Fitting a minibinder to a plasmid stabilization protein

Let us begin with a tyrosine. It sits on a helix of our target, the plasmid stabilization system protein from Methanosaeta sp. PtaU1.Bin112, with a glutamate one turn away and an arginine next door, offering an aromatic ring among charges. Our binder has 94 residues. Every structure and binding effect we discuss is computed, and none is measured.

Here is the target: MTPYRPALSKKLKAKMEKIYRKDRQLYDALMKKISEILNDPHHYKPLKHDLKGFYRVHIEKSFVMIFSVEENSNIVKFIDLDHHDEIYRRK

And here is the starting binder: MKKIIIYDASDEEAKKKAEEYKKKGVKAIPEKDLEKYSLEELKEMYENLKKIVEKIEKSKGKNEEFGEDEDFLLLNGFYLLVILFLIKNKEVQQ

Backbone model:
């Protein structure tokens, strides 16, 4: 099995620091999902009509995490986390 | 066992906190420098850091040992995954 190098965007890093203070349950769920993705990133498929090469996974009921898999370099980059409502609002 | 923390050397707030921890006898290691360590060093670092992260994650939302720096140290949960990658990658080479 070829391991994937994890990478964390500056945007998500800043959000993770804030989430720990305000919503520990969300933080724990996020870290669990990150570990699951790194163990088998090919298990995940893009949602219909999403950006090519980008993946969305739900965290809890209300949040969506975005990550990319760079096959040429074996990197999984964790890009953003947002509330479902905020994603539509920010379009 | 000497405590370690990992930090992002490109982040000025993280650098300042790392210097404070160094004054307390903690080994503060930039994430970008992790590749320089041997397989055996990385395994030791992983176990050391894992214990620290587990204490933070299992706290009641307040950890007396780390106090108000708890959010700074929580990114070390992610850095455990980076160390794990480096360990697995070096094992394939050996």
């Amino acid at each position: 099995m070829t391991p994937y190098r994890p990478a964390l965007s500056k945007k998500l890093k800043a959000k993770m620091e804030k989430i720990y203070r305000k919503d520990r349950q969300l933080y724990d769920a996020l870290m669990k999902k990150i570990s699951e993705i790194l163990n088998d990133p090919h298990h995940y498929k893009p949602l219909k009509h999403d950006l090519k090469g980008f993946y969305r996974v739900h965290i809890e009921k209300s949040f969506v995490m975005i990550f990319s898999v760079e096959e040429n370099s074996n990197i999984v980059k964790f890009i953003d986390l947002d509330h479902h409502d905020e994603i539509y609002r920010r379009k | 066992m000497k405590k370690i923390i990992i930090y992002d050397a490109s982040d000025e707030e993280a650098k300042k906190k790392a210097e404070e921890y160094k004054k307390k006898g903690v080994k503060a290691i930039p994430e970008k420098d992790l590749e320089k360590y041997s397989l055996e060093e990385l395994k030791e670092m992983y176990e050391n850091l894992k214990k620290i992260v587990e204490k933070i994650e299992k706290s009641k939302g307040k950890n007396e040992e780390f106090g108000e720096d708890e959010d700074f140290l929580l990114l070390n949960g992610f850095y455990l995954l980076v160390i794990l990658f480096l360990i697995k990658n070096k094992e394939v080479q050996q």

Our tyrosine is the target's Tyr20. The binder's fourth helix runs past it, across a greasy patch around the target's Leu8 and Ile34, and on to the target's N-terminus. A script picks the swaps, and we compare each candidate with the baseline, the best design so far.

With E35W/E57R/L75F/F78L adopted, the binder is predicted to bind far more loosely. In the baseline, its Glu35 pairs with the target's Arg5, Glu57 makes a backbone hydrogen bond to Arg24, and Leu75 rests on Lys13. The binder's Phe78 nestles among the target's Pro6, Ala7, Leu8, Ile34 and Phe78. The candidate has no reliable docked arrangement, and we cannot blame any single swap.

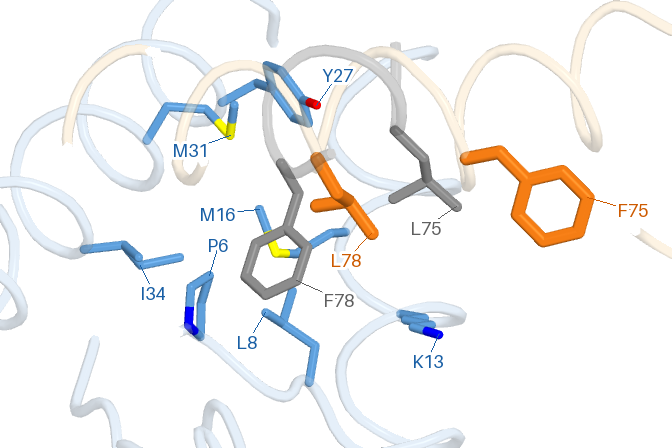
F78L and L75F near the target's Leu8, Lys13 and Ile34, with old side chains gray, new ones orange and target residues blue. The close-ups each come from a single predicted structure, whose polar contacts are dashed; a bond that most other predictions lack is treated as absent in the text.

For L75I, the affinity forecast reads flat. Leucine on the fourth helix touches the target's Lys13, and isoleucine adds Leu8 and Met16, while the binder's Glu70 loses its hydrogen bond to Tyr20. Either aliphatic shape seems acceptable.

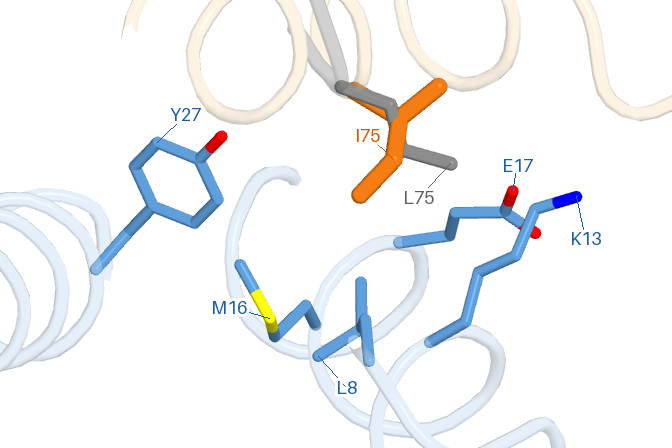
L75I beside the target's Leu8, Lys13 and Met16.

Carrying L74E, the binder is impaired in predicted binding. Leu74 lies against the target's Tyr20 and Tyr27. Glutamate keeps a backbone hydrogen bond to Tyr27 but stops packing against it, and brings negative charge close to the target's Glu17. Repulsion and lost hydrophobic contact probably both count.

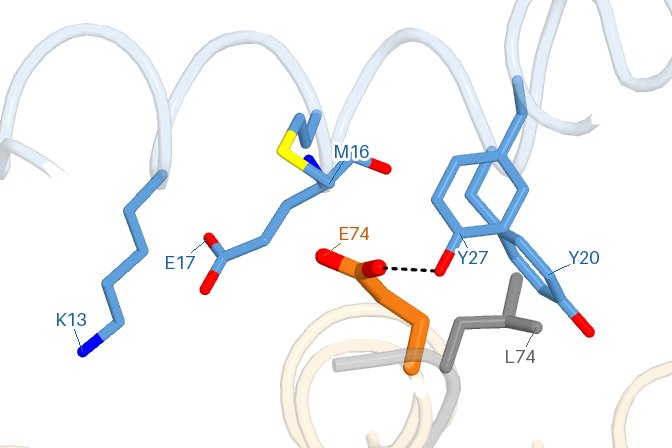
L74E among the target's Glu17, Tyr20 and Tyr27.

Introduced into the third helix, I56V is a neutral change in the model. The backbone hydrogen bond to the target's Arg24 goes, and valine only grazes that residue and Tyr20, while the binder's Asp71 gains contact with Glu17. That bond looks dispensable.

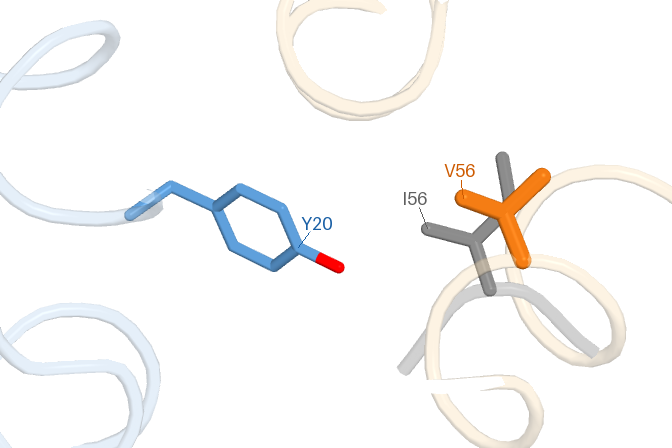
I56V near the target's Tyr20.

When you put L74D into the binder, predicted affinity falls. Like glutamate, aspartate gives up leucine's packing on the target's Tyr27 and sits near Glu17. The binder's Glu57 and Glu70 also lose hydrogen bonds. Two acids of different lengths give the same result, which points toward charge.

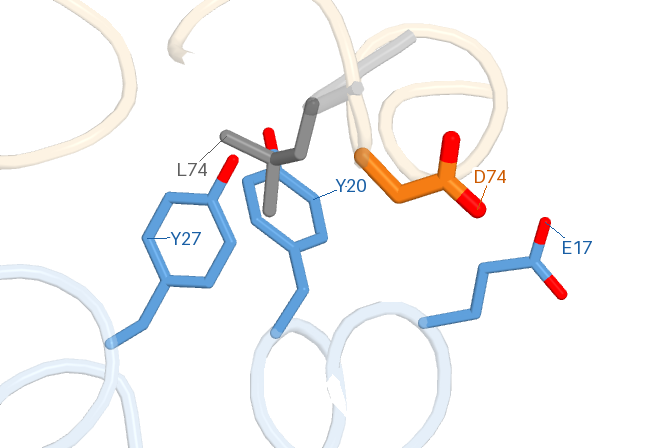
L74D with the target's Glu17, Tyr20 and Tyr27.

Carrying L74M, the modelled complex appears more stable than the baseline. Methionine keeps leucine's contacts with both target tyrosines and also reaches Met16 and Glu17. A flexible, uncharged chain can plausibly fill this space without the repulsion the acids meet. This becomes our baseline.

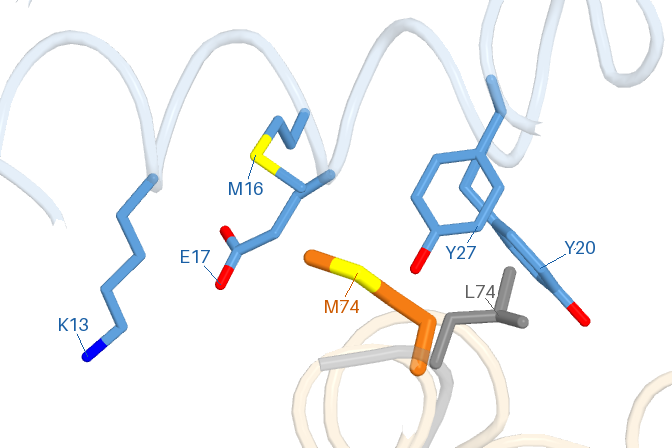
L74M among the target's Met16, Glu17, Tyr20 and Tyr27.

Once D71G is adopted, the binder is expected to bind more tightly. Asp71, on the fourth helix, has a salt bridge to the target's Arg21, whereas glycine hardly touches anything. The binder's Asp11 and Glu31 also lose bridges, to Lys13 and Arg5, but its Ile56 settles onto Tyr20. Perhaps removing an acid near Glu17 helps, or the extra room does; the contacts leave this open. We carry Gly71 forward alongside Met74.

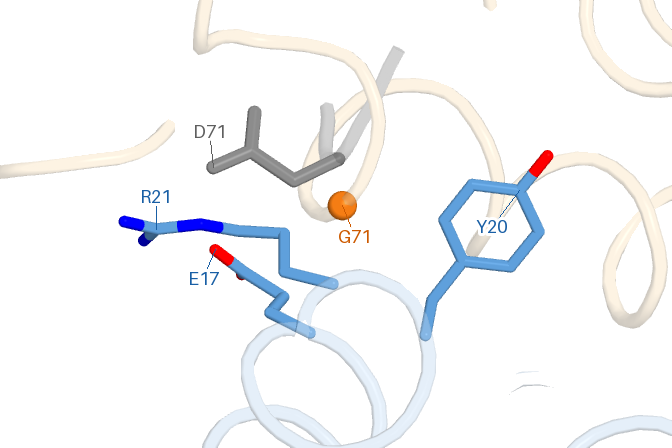
D71G facing the target's Glu17, Tyr20 and Arg21.

For D8S, the affinity forecast points down. Asp8, in a binder loop, packs against the target's Lys13 and forms a salt bridge with it. Serine, short and uncharged, scarcely reaches the lysine, and the binder's Val82 also leaves Pro6. This charge pair seems to matter.

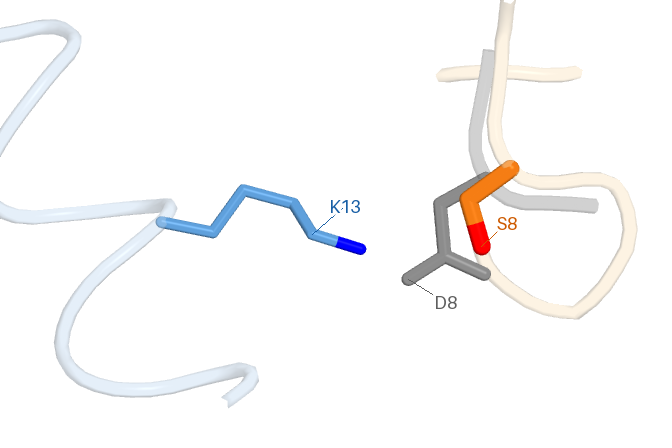
D8S opposite the target's Lys13.

With L75F, the binder's predicted binding is weaker than the baseline's. Phenylalanine keeps leucine's present contacts with the target's Lys13 and Glu17 and adds Leu8, and the Asp11 and Glu31 bridges return. But the binder's Ile56 comes off Tyr20, and its Phe78 comes off Ile34. Since isoleucine is tolerated here, the bulky ring may be nudging its neighbours out of place.

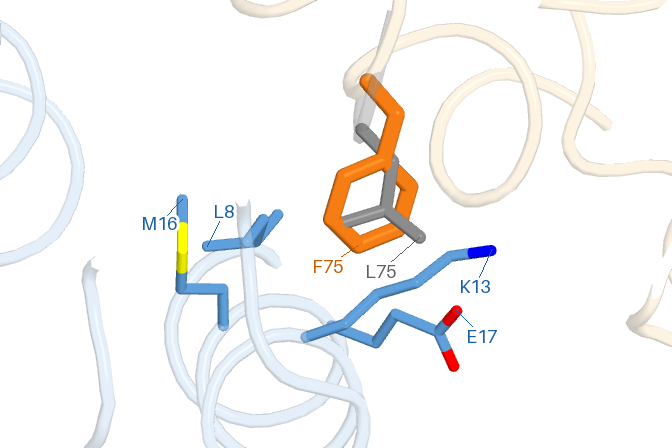
L75F against the target's Leu8, Lys13, Met16 and Glu17.

Introduced late in the fourth helix, L86F makes no real difference to computed binding. Leucine only brushes the target's Arg5, and phenylalanine packs against it. Rings often lie well against arginine, but this contact alone brings no clear gain.

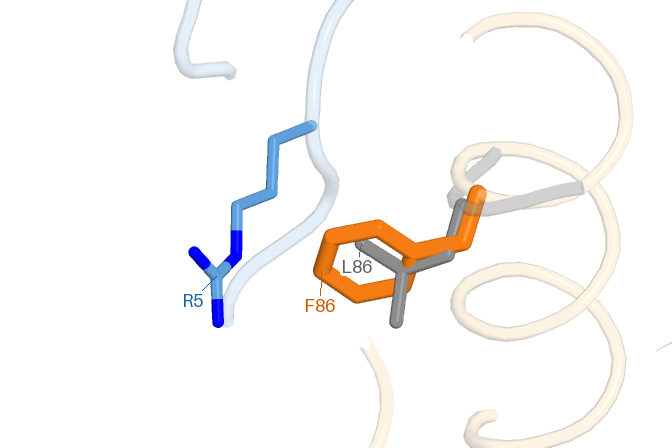
L86F beside the target's Arg5.

When you put L84D into the same helix, predicted affinity holds. Neither side chain keeps steady contact with the target, which probably explains why a charge is tolerated. The binder's Val82 slips off Pro6 at no evident cost, which suggests that the lost salt bridge is what hurts in D8S.

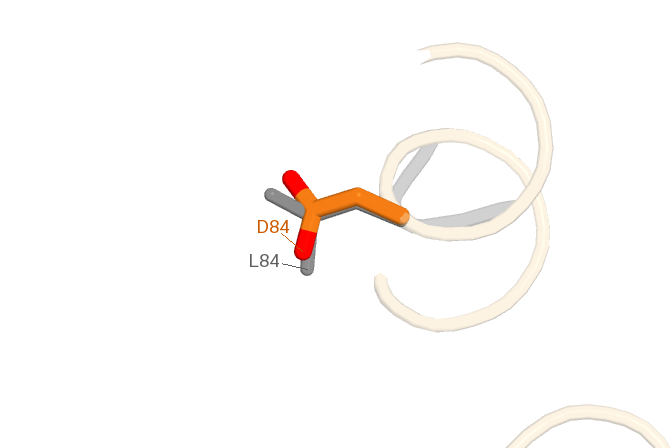
L84D, with no target residue close enough to draw.

Carrying G77H, the complex appears about as stable as the baseline in the model. Glycine leaves the fourth helix just skimming the target's Tyr27 and Met31. Histidine packs on both and hydrogen bonds to the tyrosine. There is evidently room for a ring, though the new contacts do not translate into a gain.

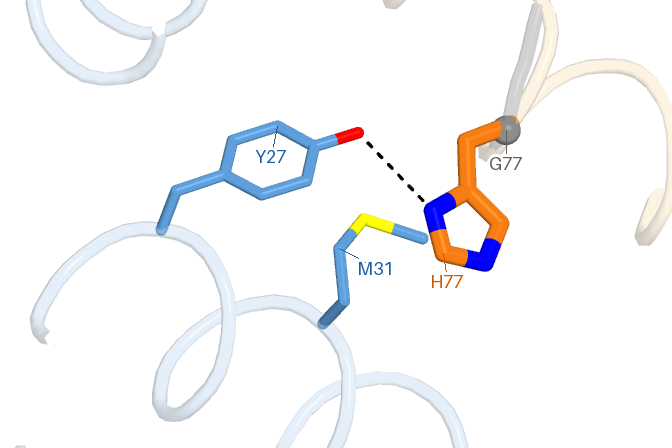
G77H next to the target's Tyr27 and Met31.

With L86I in place, the binder is predicted to bind as before. Isoleucine, like leucine, makes only glancing contact with the target's Arg5, while the binder's Glu31 regains its bridge to that arginine. Position 86 looks permissive toward hydrophobic residues.

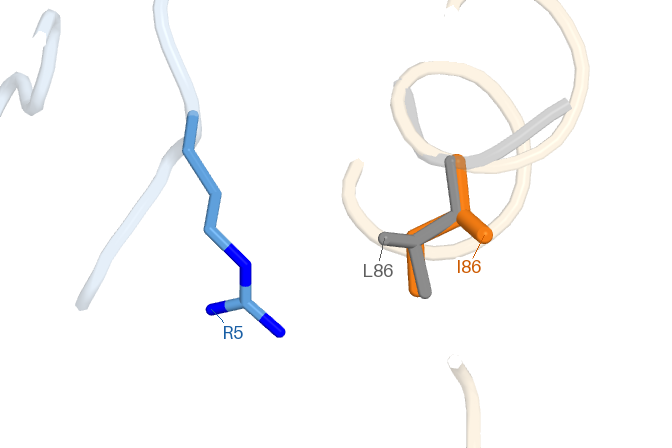
L86I near the target's Arg5.

For E57P, the forecast is lower affinity. Glu57, on the third helix, has a backbone hydrogen bond to the target's Arg24; proline loses it and merely grazes Tyr20. Proline lacks an amide hydrogen and restricts the backbone, so a disturbed helix may matter more than that one bond.

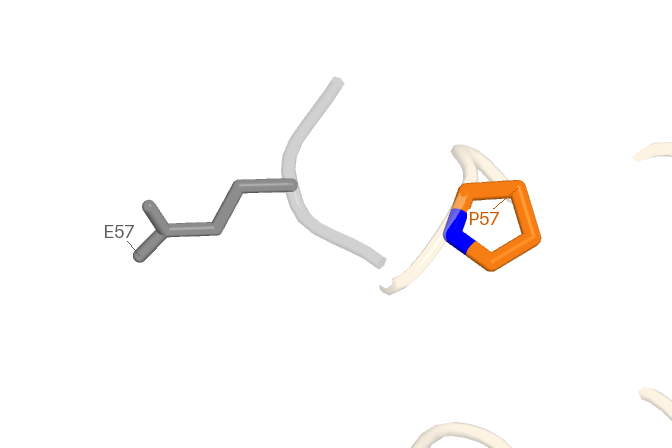
E57P, with the old binder laid onto the new pose and no target residue close enough to draw.

Carrying E57Y/L75I/G77H/L86F, the binder is improved in predicted binding. Tyr57 trades the backbone bond to the target's Arg24 for packing and a hydrogen bond with Asp28, an acid that glutamate would tend to repel. Ile75 keeps leucine's contacts with Lys13 and Glu17, His77 engages Tyr27 and Met31, and Phe86 lies on Arg5. The binder's Asp11 regains its bridge to Lys13, while Glu35 loses its bridge to Arg5.

It is tempting to credit Tyr57, since the other three swaps are each neutral alone on earlier baselines. But we never see it alone, and the swaps may cooperate. All four enter the baseline.

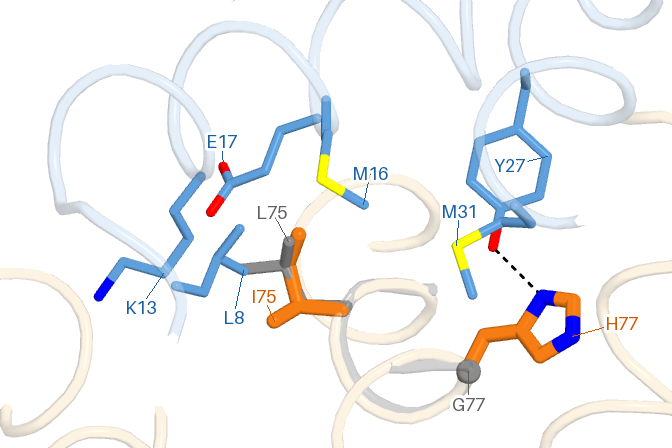
L75I and G77H with the target's Lys13, Glu17, Tyr27 and Met31.

Introduced into this new baseline, H77G is predicted to be neutral. The hydrogen bond to the target's Tyr27 disappears, along with the packing there and on Met31, while the binder's Ile75 picks up Met16. Histidine again looks optional, though the baseline stays as it is and retains it.

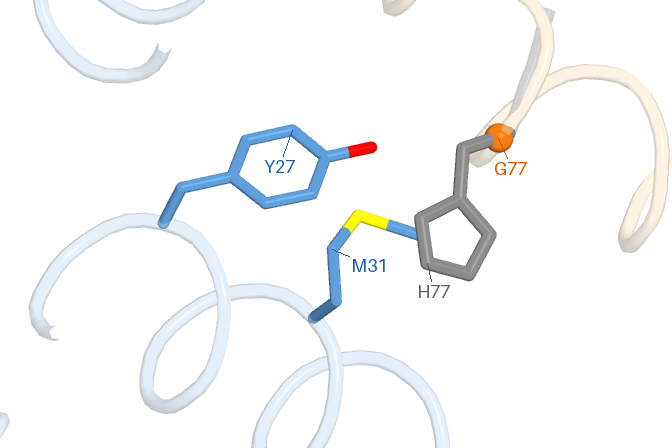
H77G by the target's Tyr27 and Met31.

When you put D11A/E35A/I75M/F85S into the binder, predicted affinity falls steeply. Ala11 loses the loop's salt bridge to the target's Lys13, Ala35 gives up a faint touch on Arg5, and Met75 keeps isoleucine's partners. Phe85 spreads across the target's Pro3, Tyr4, Arg5 and Pro6, whereas serine reaches only Arg5. New contacts from the binder's Tyr57, Lys60 and Lys88 do not compensate. The missing ring is a natural suspect, but these swaps are not tested separately.

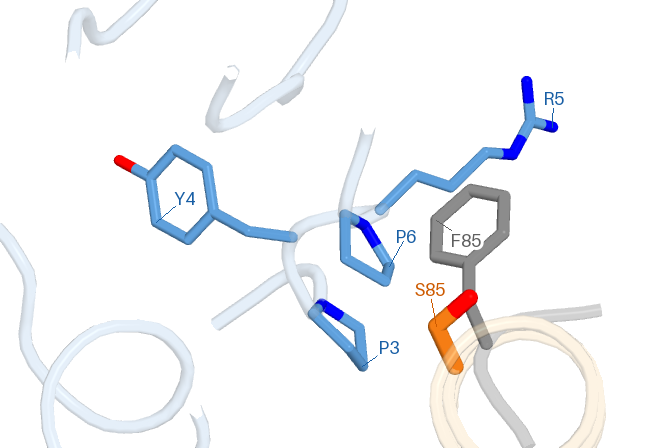
F85S over the target's Pro3, Tyr4, Arg5 and Pro6.

Our best design, then, carries E57Y/D71G/L74M/L75I/G77H/L86F. It is predicted to bind far better than the starting binder, and its modelled interface is a confident one.

Its sequence is: MKKIIIYDASDEEAKKKAEEYKKKGVKAIPEKDLEKYSLEELKEMYENLKKIVEKIYKSKGKNEEFGEDEGFLMINHFYLLVILFFIKNKEVQQ

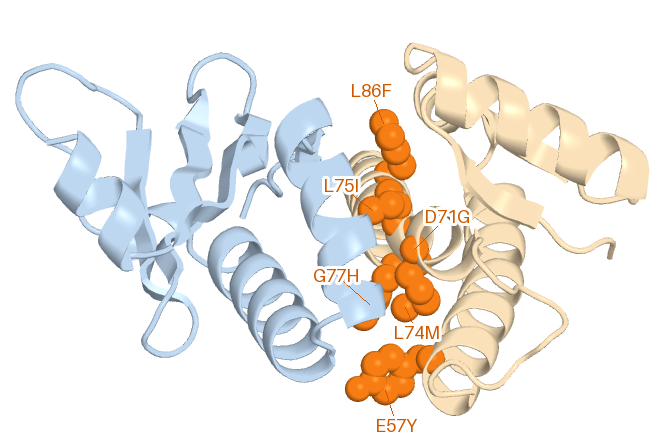
The final complex, with the target pale blue, the binder pale orange and the side chains that differ from the start as orange spheres.

So what does this target want? The predictions favor a largely hydrophobic face along the binder's fourth helix. Aromatic rings at 78 and 85 cover the target's Leu8 and Ile34 patch and its N-terminal stretch, although both are changed only in company with other swaps. Position 74 does best with flexible, uncharged methionine against the target's Tyr20 and Tyr27, position 75 with leucine or isoleucine, and position 71 with glycine over aspartate. At the edge, the predictions favor an acid at binder position 8 facing the target's Lys13 and, as part of a combination, tyrosine at 57 facing Asp28.

They argue against acids at 74, close to the target's Glu17, against phenylalanine at 75, and against proline at 57. Binder positions 56, 77, 84 and 86 tolerate the swaps tried, and extra contacts at 77 or 86 do not by themselves raise predicted affinity.